Biochemist: Let's start with the surface the binder covers on dCTP deaminase, an archaeal enzyme from the family that strips the amino group from dCTP. It is a mostly polar patch, rich in lysine and arginine, with a few acidic residues and a small greasy area. The binder is an 87-residue minibinder.
Target sequence: MILGSSELRRLISEIKLVENYNADYIEGAGIDVRVGKIFHLKSGAKLTTSERVLPEVEELQDSRFVLKPEHYVLIQTMEKVNMPLDLCARMLPRSTVQRSGVYQFHAFIDPGYSGQLTFGMKNLGNHEFEFEKGTKIAQLIFEEVKGEAKGYKGRYQGGKVT
Starting binder sequence: VSPARALRIMDTLLDNQAAGFKERAKESKDPPASFAAHRRTVAKQAEFQRRMRGSKLSGRQLIDRIFAERDELEAEVDRFEERLRRQ

Backbone model:
Amino acid sequence: MILGSSELRRLISEIKLVENYNADYIEGAGIDVRVGKIFHLKSGAKLTTSERVLPEVEELQDSRFVLKPEHYVLIQTMEKVNMPLDLCARMLPRSTVQRSGVYQFHAFIDPGYSGQLTFGMKNLGNHEFEFEKGTKIAQLIFEEVKGEAKGYKGRYQGGKVT
Amino acid sequence: VSPARALRIMDTLLDNQAAGFKERAKESKDPPASFAAHRRTVAKQAEFQRRMRGSKLSGRQLIDRIFAERDELEAEVDRFEERLRRQ
Repeated sequence: MILGSSELRRLISEIKLVENYNADYIEGAGIDVRVGKIFHLKSGAKLTTSERVLPEVEELQDSRFVLKPEHYVLIQTMEKVNMPLDLCARMLPRSTVQRSGVYQFHAFIDPGYSGQLTFGMKNLGNHEFEFEKGTKIAQLIFEEVKGEAKGYKGRYQGGKVT
Repeated sequence: VSPARALRIMDTLLDNQAAGFKERAKESKDPPASFAAHRRTVAKQAEFQRRMRGSKLSGRQLIDRIFAERDELEAEVDRFEERLRRQ
């Protein structure tokens, strides 16, 4: 079951499900998350059966950014989640971003994960998309996990961008 | 929140924190020193976990203490890493 706004407010209060959030952004069945940090990729990457070489990143210091056609950035949220073992989460792009020709790349948010959330954006359109830190950029939804779940133990624990 | 649920949240949260510190240690300027710091932090987590399990605190009191300890341990590791970068 997807968690509604009353259950989200309860879990935030009782177990700190989300930290550094804006309470006005709790919607009917999710919470909107905001642009925290913006990163450029600065190197290539490799992923084979025996190798994993992650790209280097550079954090953009300016609060306002113009995403040009064909350019890509990583976004880290202002919000931090503290996922219990009985919940998972997903992000969905806001429709304004989709309608602006910008595609978002989201991953599954595992039970046991704790940290900020990172996703990619690529401008597939022919025109610039301007945005700034603190802007609502995606919706976060939480779902109950049925059955036994193992806690997240992956590379990105704690909000690591790469 | 029940005390039992708060203690399960504690274990998940501190295990996540320890895993994150271990990943940071692998990529630090001095991995052996950073792994030693990670082991010290894990020992502090274990002592804290024993104290929380032995307490008669409510679930809410436990949650407050757990997140405060998480934040304190994070700050300790952050200060260690800052000192390491200055060397």
Which residues meet in that starting complex?

Structural biologist: Two of the binder's helices do most of the work. On helix 1, Ile9 rests against the target's Ile15, Thr12 sits over the target's Leu85 and Gly112, Asn16 hydrogen-bonds to Gln157 and the backbone of Gly112, and Glu27 forms salt bridges with Arg155 and Lys160. On helix 3, Ile63 and Phe67 cover the target's Ile15, while Arg70 pairs with Glu19. Nothing here has been tested at the bench: the structures and the effects of the edits are both computed by a prediction model. I'll call the best design so far the reference, and each variant is one edit made to it.

Biochemist: Take T12F first. Thr12 is on helix 1, against the target's Leu85 and Gly112. Does T12F strengthen or weaken the complex with the target?

Structural biologist: It weakens it, and the predicted loss is large. The model can no longer place the binder with any confidence, so there are no new contacts to read. Phenylalanine is much bigger than threonine, and there is probably no room for it here. The reference stays as it was.

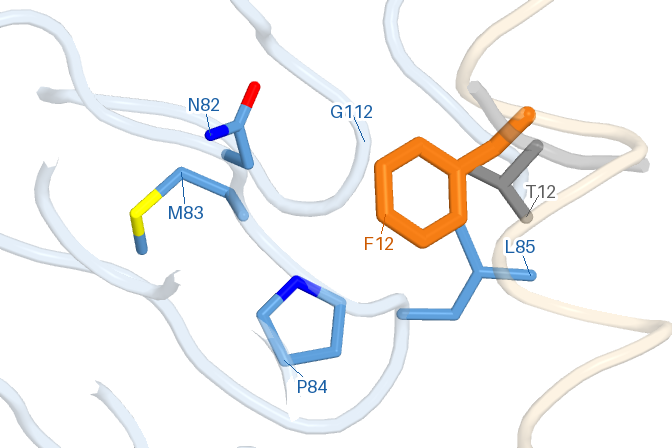
Close-up of T12F, with the old side chain in gray, the new one in orange and target residues including Leu85 and Gly112 in blue. Throughout, dashed lines are the polar contacts of just the one model drawn; only those that persist from model to model count as bonds in the text.

Biochemist: The same position again, with a smaller hydrophobic residue: T12I. Pick the right word for this variant's binding, stronger or weaker.

Structural biologist: Weaker, by prediction, though the drop is less severe than with phenylalanine. Ile12 still lies against the target's Leu85 and Gly112, so the contact list doesn't explain the loss. Isoleucine is somewhat bulkier than threonine and lacks its hydroxyl, and either difference could matter. Thr12 stays in the reference.

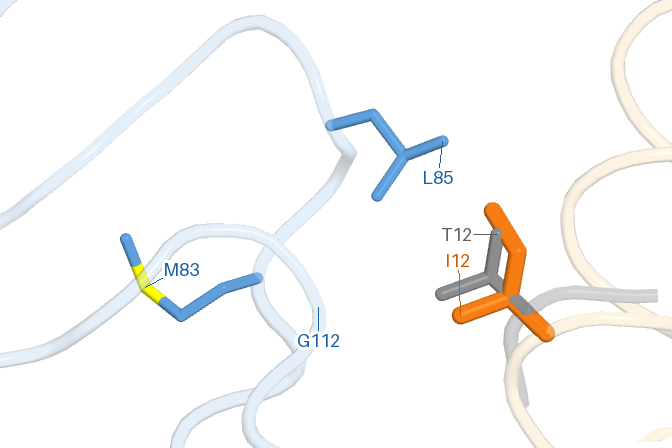
Close-up of T12I beside the target's Met83, Leu85 and Gly112.

Biochemist: Further along helix 1, Glu23 only grazes the target's Arg155. I'm worried E23F might wreck binding. Should I be?

Structural biologist: No, the prediction is that it leaves binding about where it was. Phe23 lies against the target's Lys160, and elsewhere the binder's Asp71 comes near the target's Glu19, a pairing of like charges. The new contact with the lysine may simply offset the lost negative charge near Arg155. The edit isn't carried forward.

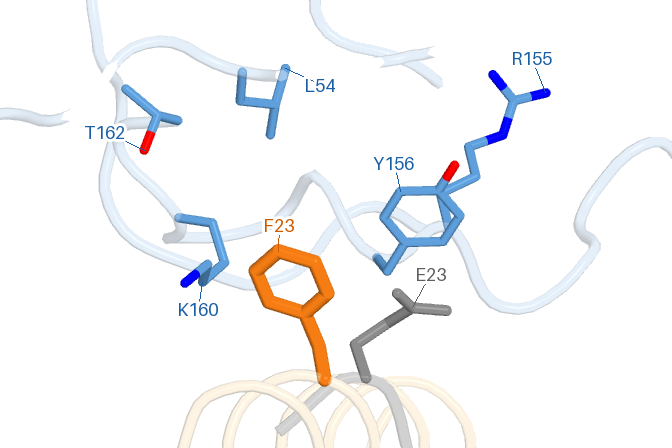
Close-up of E23F, with the target's Arg155, Tyr156 and Lys160 among the residues drawn.

Biochemist: Next is E27L, one helical turn on. Glu27 makes salt bridges to the target's Arg155 and Lys160. Does losing them strengthen or weaken the complex?

Structural biologist: Neither, according to the model. Leu27 has only a marginal contact with Lys160, and both salt bridges are gone, yet the predicted binding is about equal. A likely reading is that these charge pairs add little net strength, as is common where water can reach them. Glu27 stays.

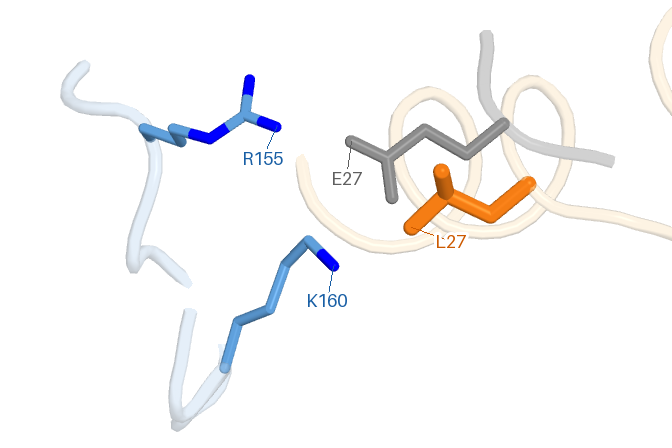
Close-up of E27L near the target's Arg155 and Lys160.

Biochemist: Now helix 3. Phe67 covers the target's Ile15, Lys16 and Asn82. For the F67E variant, which word fits its binding: stronger or weaker?

Structural biologist: Weaker, and by a wide predicted margin. The model finds no reliable placement for this variant. Glutamate is charged and has no aromatic ring, so it probably can't replace the greasy cover that phenylalanine gives Ile15. Phe67 stays in the reference.

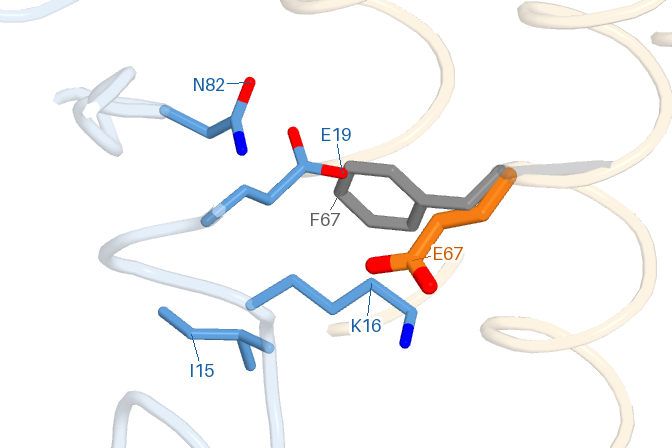
Close-up of F67E, laid onto the earlier design's pose, with the target's Ile15, Lys16, Glu19 and Asn82.

Biochemist: Back on helix 1, Ile9 also sits against the target's Ile15. Should I be worried that I9F ruins binding?

Structural biologist: No, predicted binding barely moves. Phe9 keeps Ile15 and reaches the target's Asn82 and Pro84 as well. The binder's Leu13 gains contact with Asn82, while its Val1 lets go of Ile15. The wider reach of the larger ring seems to bring no net gain. The reference is unchanged.

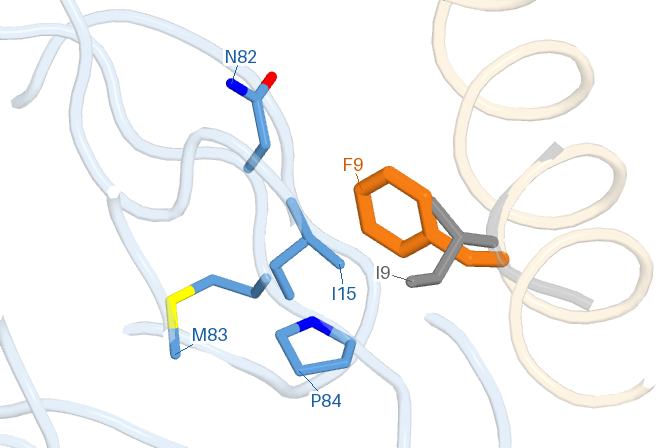
Close-up of I9F with the target's Ile15, Asn82, Met83 and Pro84.

Biochemist: Ile63, on helix 3, is another residue touching the target's Ile15. Does I63Y strengthen or weaken the complex?

Structural biologist: It does neither in the prediction, although the binder shifts on the surface. Tyr63 touches Ile15 and Lys16 and hydrogen-bonds to the backbone of Ile15. The binder's Arg5 trades its salt bridge with the target's Asp86 for one with Glu14, Asn16 and Ala19 pick up Lys153, and Val1 loses Ile15. Gains and losses probably cancel. Ile63 stays.

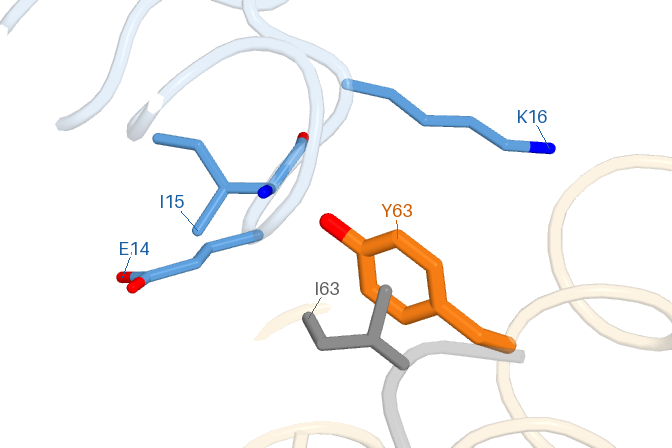
Close-up of I63Y with the target's Glu14, Ile15 and Lys16.

Biochemist: Position 27 once more, this time E27N, which swaps the charged side chain for a neutral polar one. Stronger or weaker?

Structural biologist: About equal, by prediction. Asn27 makes only slight contact with the target's Lys160, and the salt bridges with Arg155 and Lys160 are lost, just as with leucine. That supports the inference that the charge at 27 is not decisive. The edit is set aside.

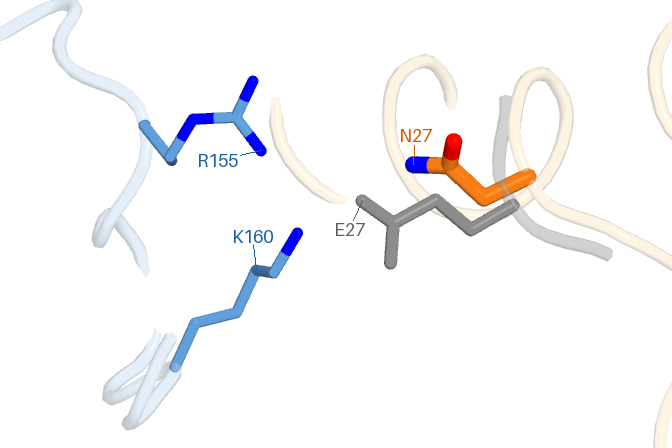
Close-up of E27N near the target's Arg155 and Lys160.

Biochemist: And position 23 again, where Glu23 has its faint contact with the target's Arg155. Would E23Y be a threat to binding?

Structural biologist: No, the model expects little change. Tyr23 settles against the target's Gly154 and Arg155, a fuller contact than glutamate had. Extra contact at this spot seems to be worth little, as it was with phenylalanine. Glu23 remains.

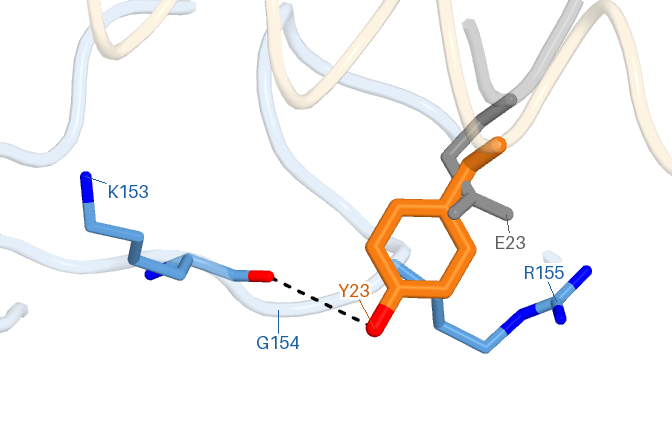
Close-up of E23Y with the target's Lys153, Gly154 and Arg155.

Biochemist: Gly20, also on helix 1, just reaches the target's Gln157. Does G20A strengthen or weaken the complex?

Structural biologist: Neither; predicted binding is about the same. Ala20 has the same marginal contact with Gln157. One added methyl group is a small change, and it seems to be neither in the way nor useful. Gly20 stays.

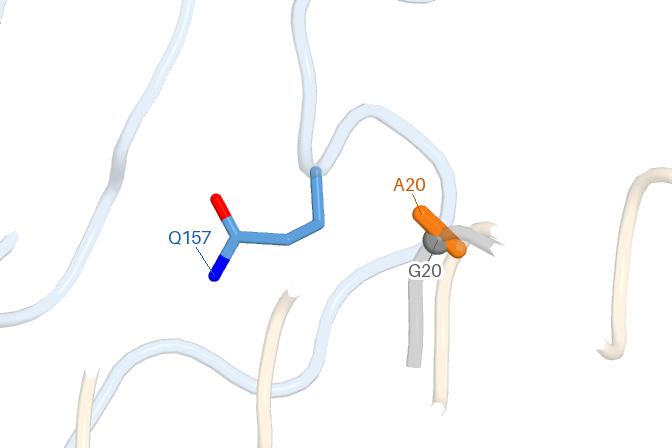
Close-up of G20A beside the target's Gln157.

Biochemist: Here is a trim at position 9: I9V. Ile9 lies against the target's Ile15, and valine is one carbon shorter. Stronger or weaker?

Structural biologist: Stronger, in the prediction. Val9 keeps its contact with Ile15. Around it, the binder's Leu13 touches the target's Asn82, Glu23 rests on Arg155 and Ile63 reaches Lys16, while Val1 loses Ile15. Perhaps the smaller side chain lets its neighbors settle closer. I9V is carried forward, so the reference now has Val9.

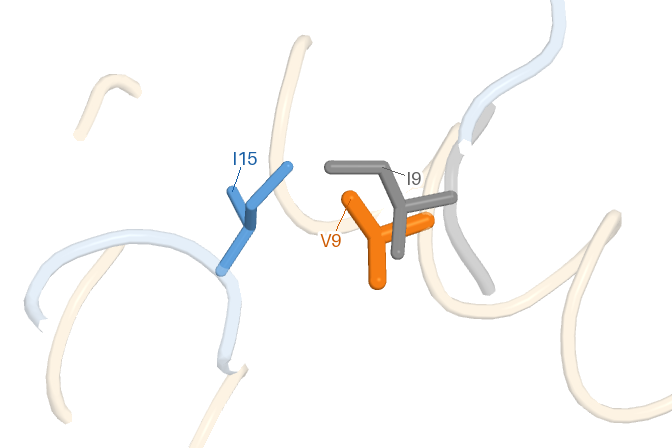
Close-up of I9V beside the target's Ile15.

Biochemist: Met52 is on helix 2 and has no steady contact with the target. I'm concerned that M52L could still upset binding. Should I be?

Structural biologist: No, it is predicted to leave binding alone. Leu52 doesn't touch the target either, and the one change listed is that the binder's Asn16 no longer rests on the target's Ser114. Exchanging one hydrophobic residue for another of similar size, away from the interface, would be expected to do little. Met52 stays.

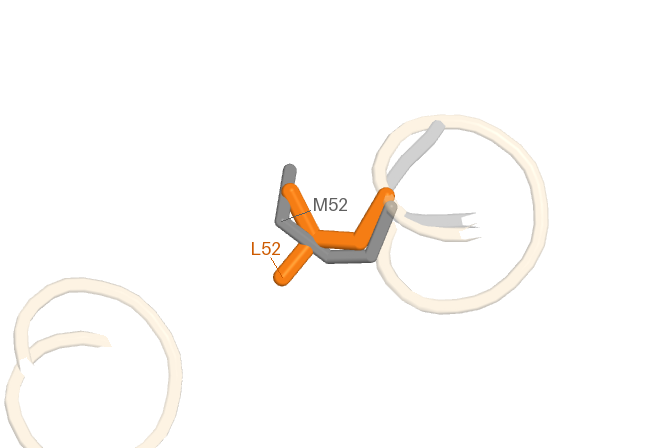
Close-up of M52L, where no target residue is close enough to be drawn.

Biochemist: Glu69 is on helix 3 and has no steady target contact. Does E69I strengthen or weaken the complex?

Structural biologist: It strengthens it, by prediction. Ile69 doesn't touch the target itself. Elsewhere, the binder's Asn16 gains a hydrogen bond to Lys153 but loses Gln157 and Ser114, Ala19 meets Lys153, Glu23 adds Gly154, and Leu13 loses Asn82. Those mixed shifts don't clearly explain the gain. E69I joins I9V in the reference.

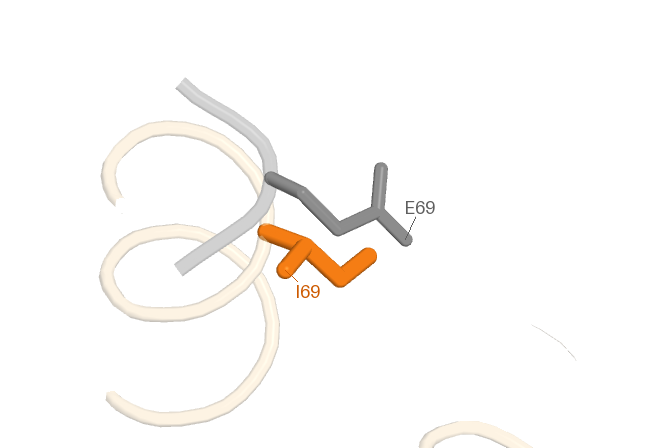
Close-up of E69I, with no target residue near enough to be drawn.

Biochemist: K56G changes a loop residue that is also clear of the target. Which word suits its binding, stronger or weaker?

Structural biologist: Neither; the prediction is about equal. Gly56 makes no steady contact, just like Lys56. A side chain that doesn't reach the target can plausibly be removed at little cost. Lys56 stays in the reference.

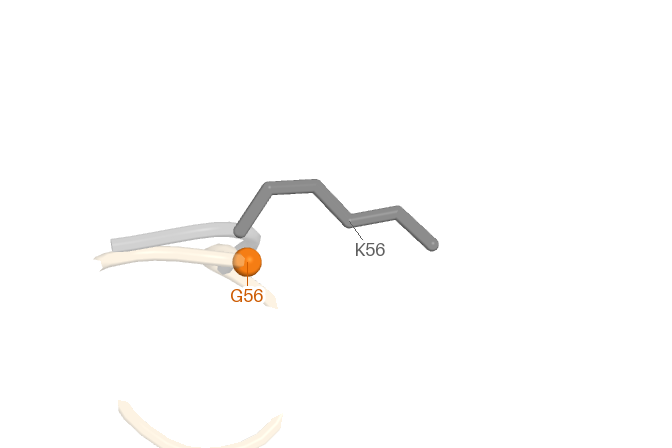
Close-up of K56G, a site with no target residue close enough to be drawn.

Biochemist: Glu74, on helix 3, forms a salt bridge with the target's Lys80. E74D keeps the charge on a shorter side chain. Is binding at risk?

Structural biologist: Not according to the model, which rates the two about equal. Asp74 has no steady contact with the target, so the salt bridge is gone, probably because the side chain is too short to reach. Its loss seems to cost little. Glu74 stays.

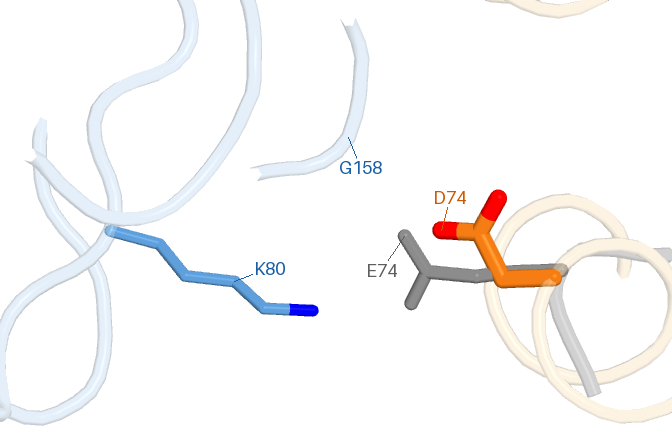
Close-up of E74D with the target's Lys80 and Gly158.

Biochemist: Now Asn16, in the middle of helix 1. In the current reference it hydrogen-bonds to the target's Lys153 and to the backbone of Gly112. Does N16G strengthen or weaken the complex?

Structural biologist: It strengthens it, in the prediction, even though both hydrogen bonds disappear. Gly16 has only slight contact with the target's Tyr152 and Gln157. The contacts alone would suggest a loss. One possibility is that the polar asparagine was costly to bury, and glycine removes that cost. N16G is carried forward, alongside I9V and E69I.

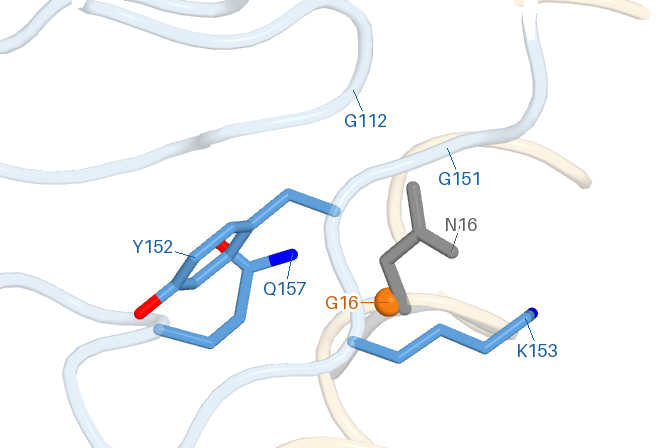
Close-up of N16G, with the target's Gly112, Tyr152, Lys153 and Gln157 among the residues drawn.

Biochemist: Phe67 again, this time with a larger aromatic. It now touches the target's Lys16, Glu19 and Asn82. For F67W, stronger or weaker?

Structural biologist: Weaker, with a large predicted drop. Trp67 still lies against Lys16 and Asn82 but no longer meets Glu19, and the binder's Arg70 loses its hydrogen bond to the target's Ser114. Tryptophan is probably too big for this spot. Phe67 stays.

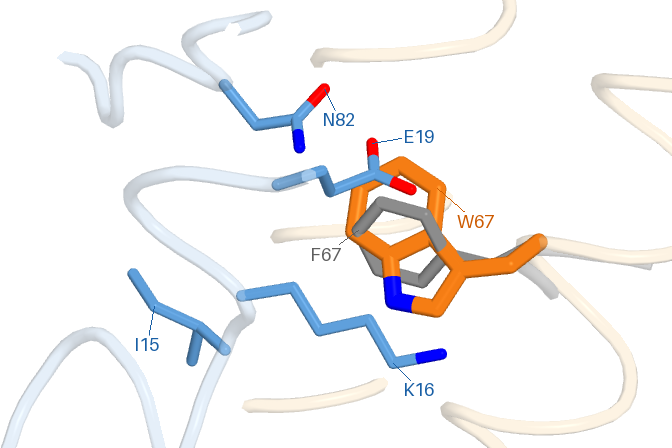
Close-up of F67W with the target's Ile15, Lys16, Glu19 and Asn82.

Biochemist: Then Q61E, on helix 3, where Gln61 has no steady contact with the target. Should the added negative charge worry me?

Structural biologist: No, predicted binding stays about the same. Glu61 doesn't touch the target either, so its charge is probably too remote to matter much. Gln61 stays.

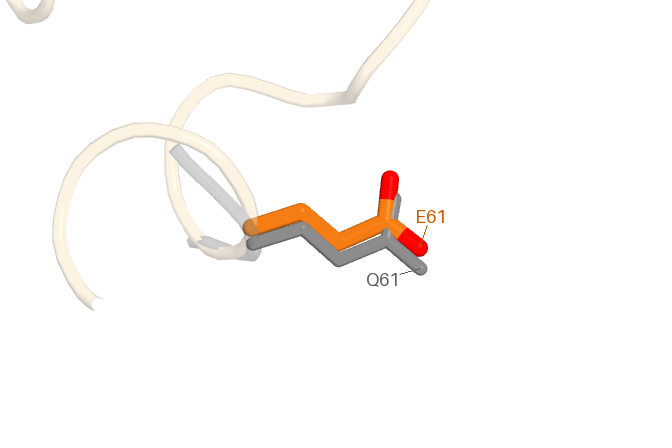
Close-up of Q61E, where no target residue is close enough to be drawn.

Biochemist: So where does that leave the best design?

Structural biologist: It is the starting binder with I9V + N16G + E69I, and it is predicted to bind far better than the start.
Final binder sequence: VSPARALRVMDTLLDGQAAGFKERAKESKDPPASFAAHRRTVAKQAEFQRRMRGSKLSGRQLIDRIFAIRDELEAEVDRFEERLRRQ
In its modelled complex, Val9 and Arg5 lie against the target's Ile15, and Phe67 covers Lys16, Glu19 and Asn82. Arg70 pairs with Glu19 and hydrogen-bonds to Asn82 and Ser114. Acidic residues on the binder face the target's basic ones: Glu27 meets Arg52 and Arg155, Glu74 meets Lys80, and Asp78 and Glu81 meet Lys160.

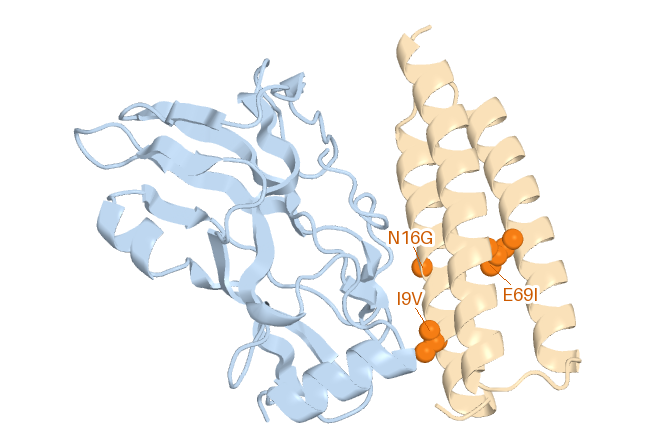
The whole final complex, with the target in pale blue, the binder in pale orange and the side chains that differ from the start shown as orange spheres.

Biochemist: What does this target want from a binder, then?

Structural biologist: The predictions favor a close fit over sheer bulk. Position 67 wants phenylalanine: glutamate loses the greasy surface, tryptophan is probably too large, and both cost a great deal. Position 12 wants threonine, since isoleucine is worse and phenylalanine far worse. At position 9, facing the target's Ile15, a compact aliphatic residue does best, with valine ahead of isoleucine and phenylalanine no better than isoleucine. Position 63 accepts isoleucine or tyrosine.

Biochemist: And the polar positions?

Structural biologist: At 16, glycine is favored over asparagine, so a hydrogen bond in the model is no guarantee of a gain. Acidic residues suit the target's lysines and arginines, but no single one looks essential: positions 23 and 27 tolerate hydrophobic or neutral replacements, and 74 tolerates a shorter acid. Arg70 looks well matched to Glu19, though no edit tests it. Isoleucine at 69 helps without touching the target, for reasons the contacts don't show. What to avoid is extra bulk at 12 or 67, and a charge in place of the ring at 67.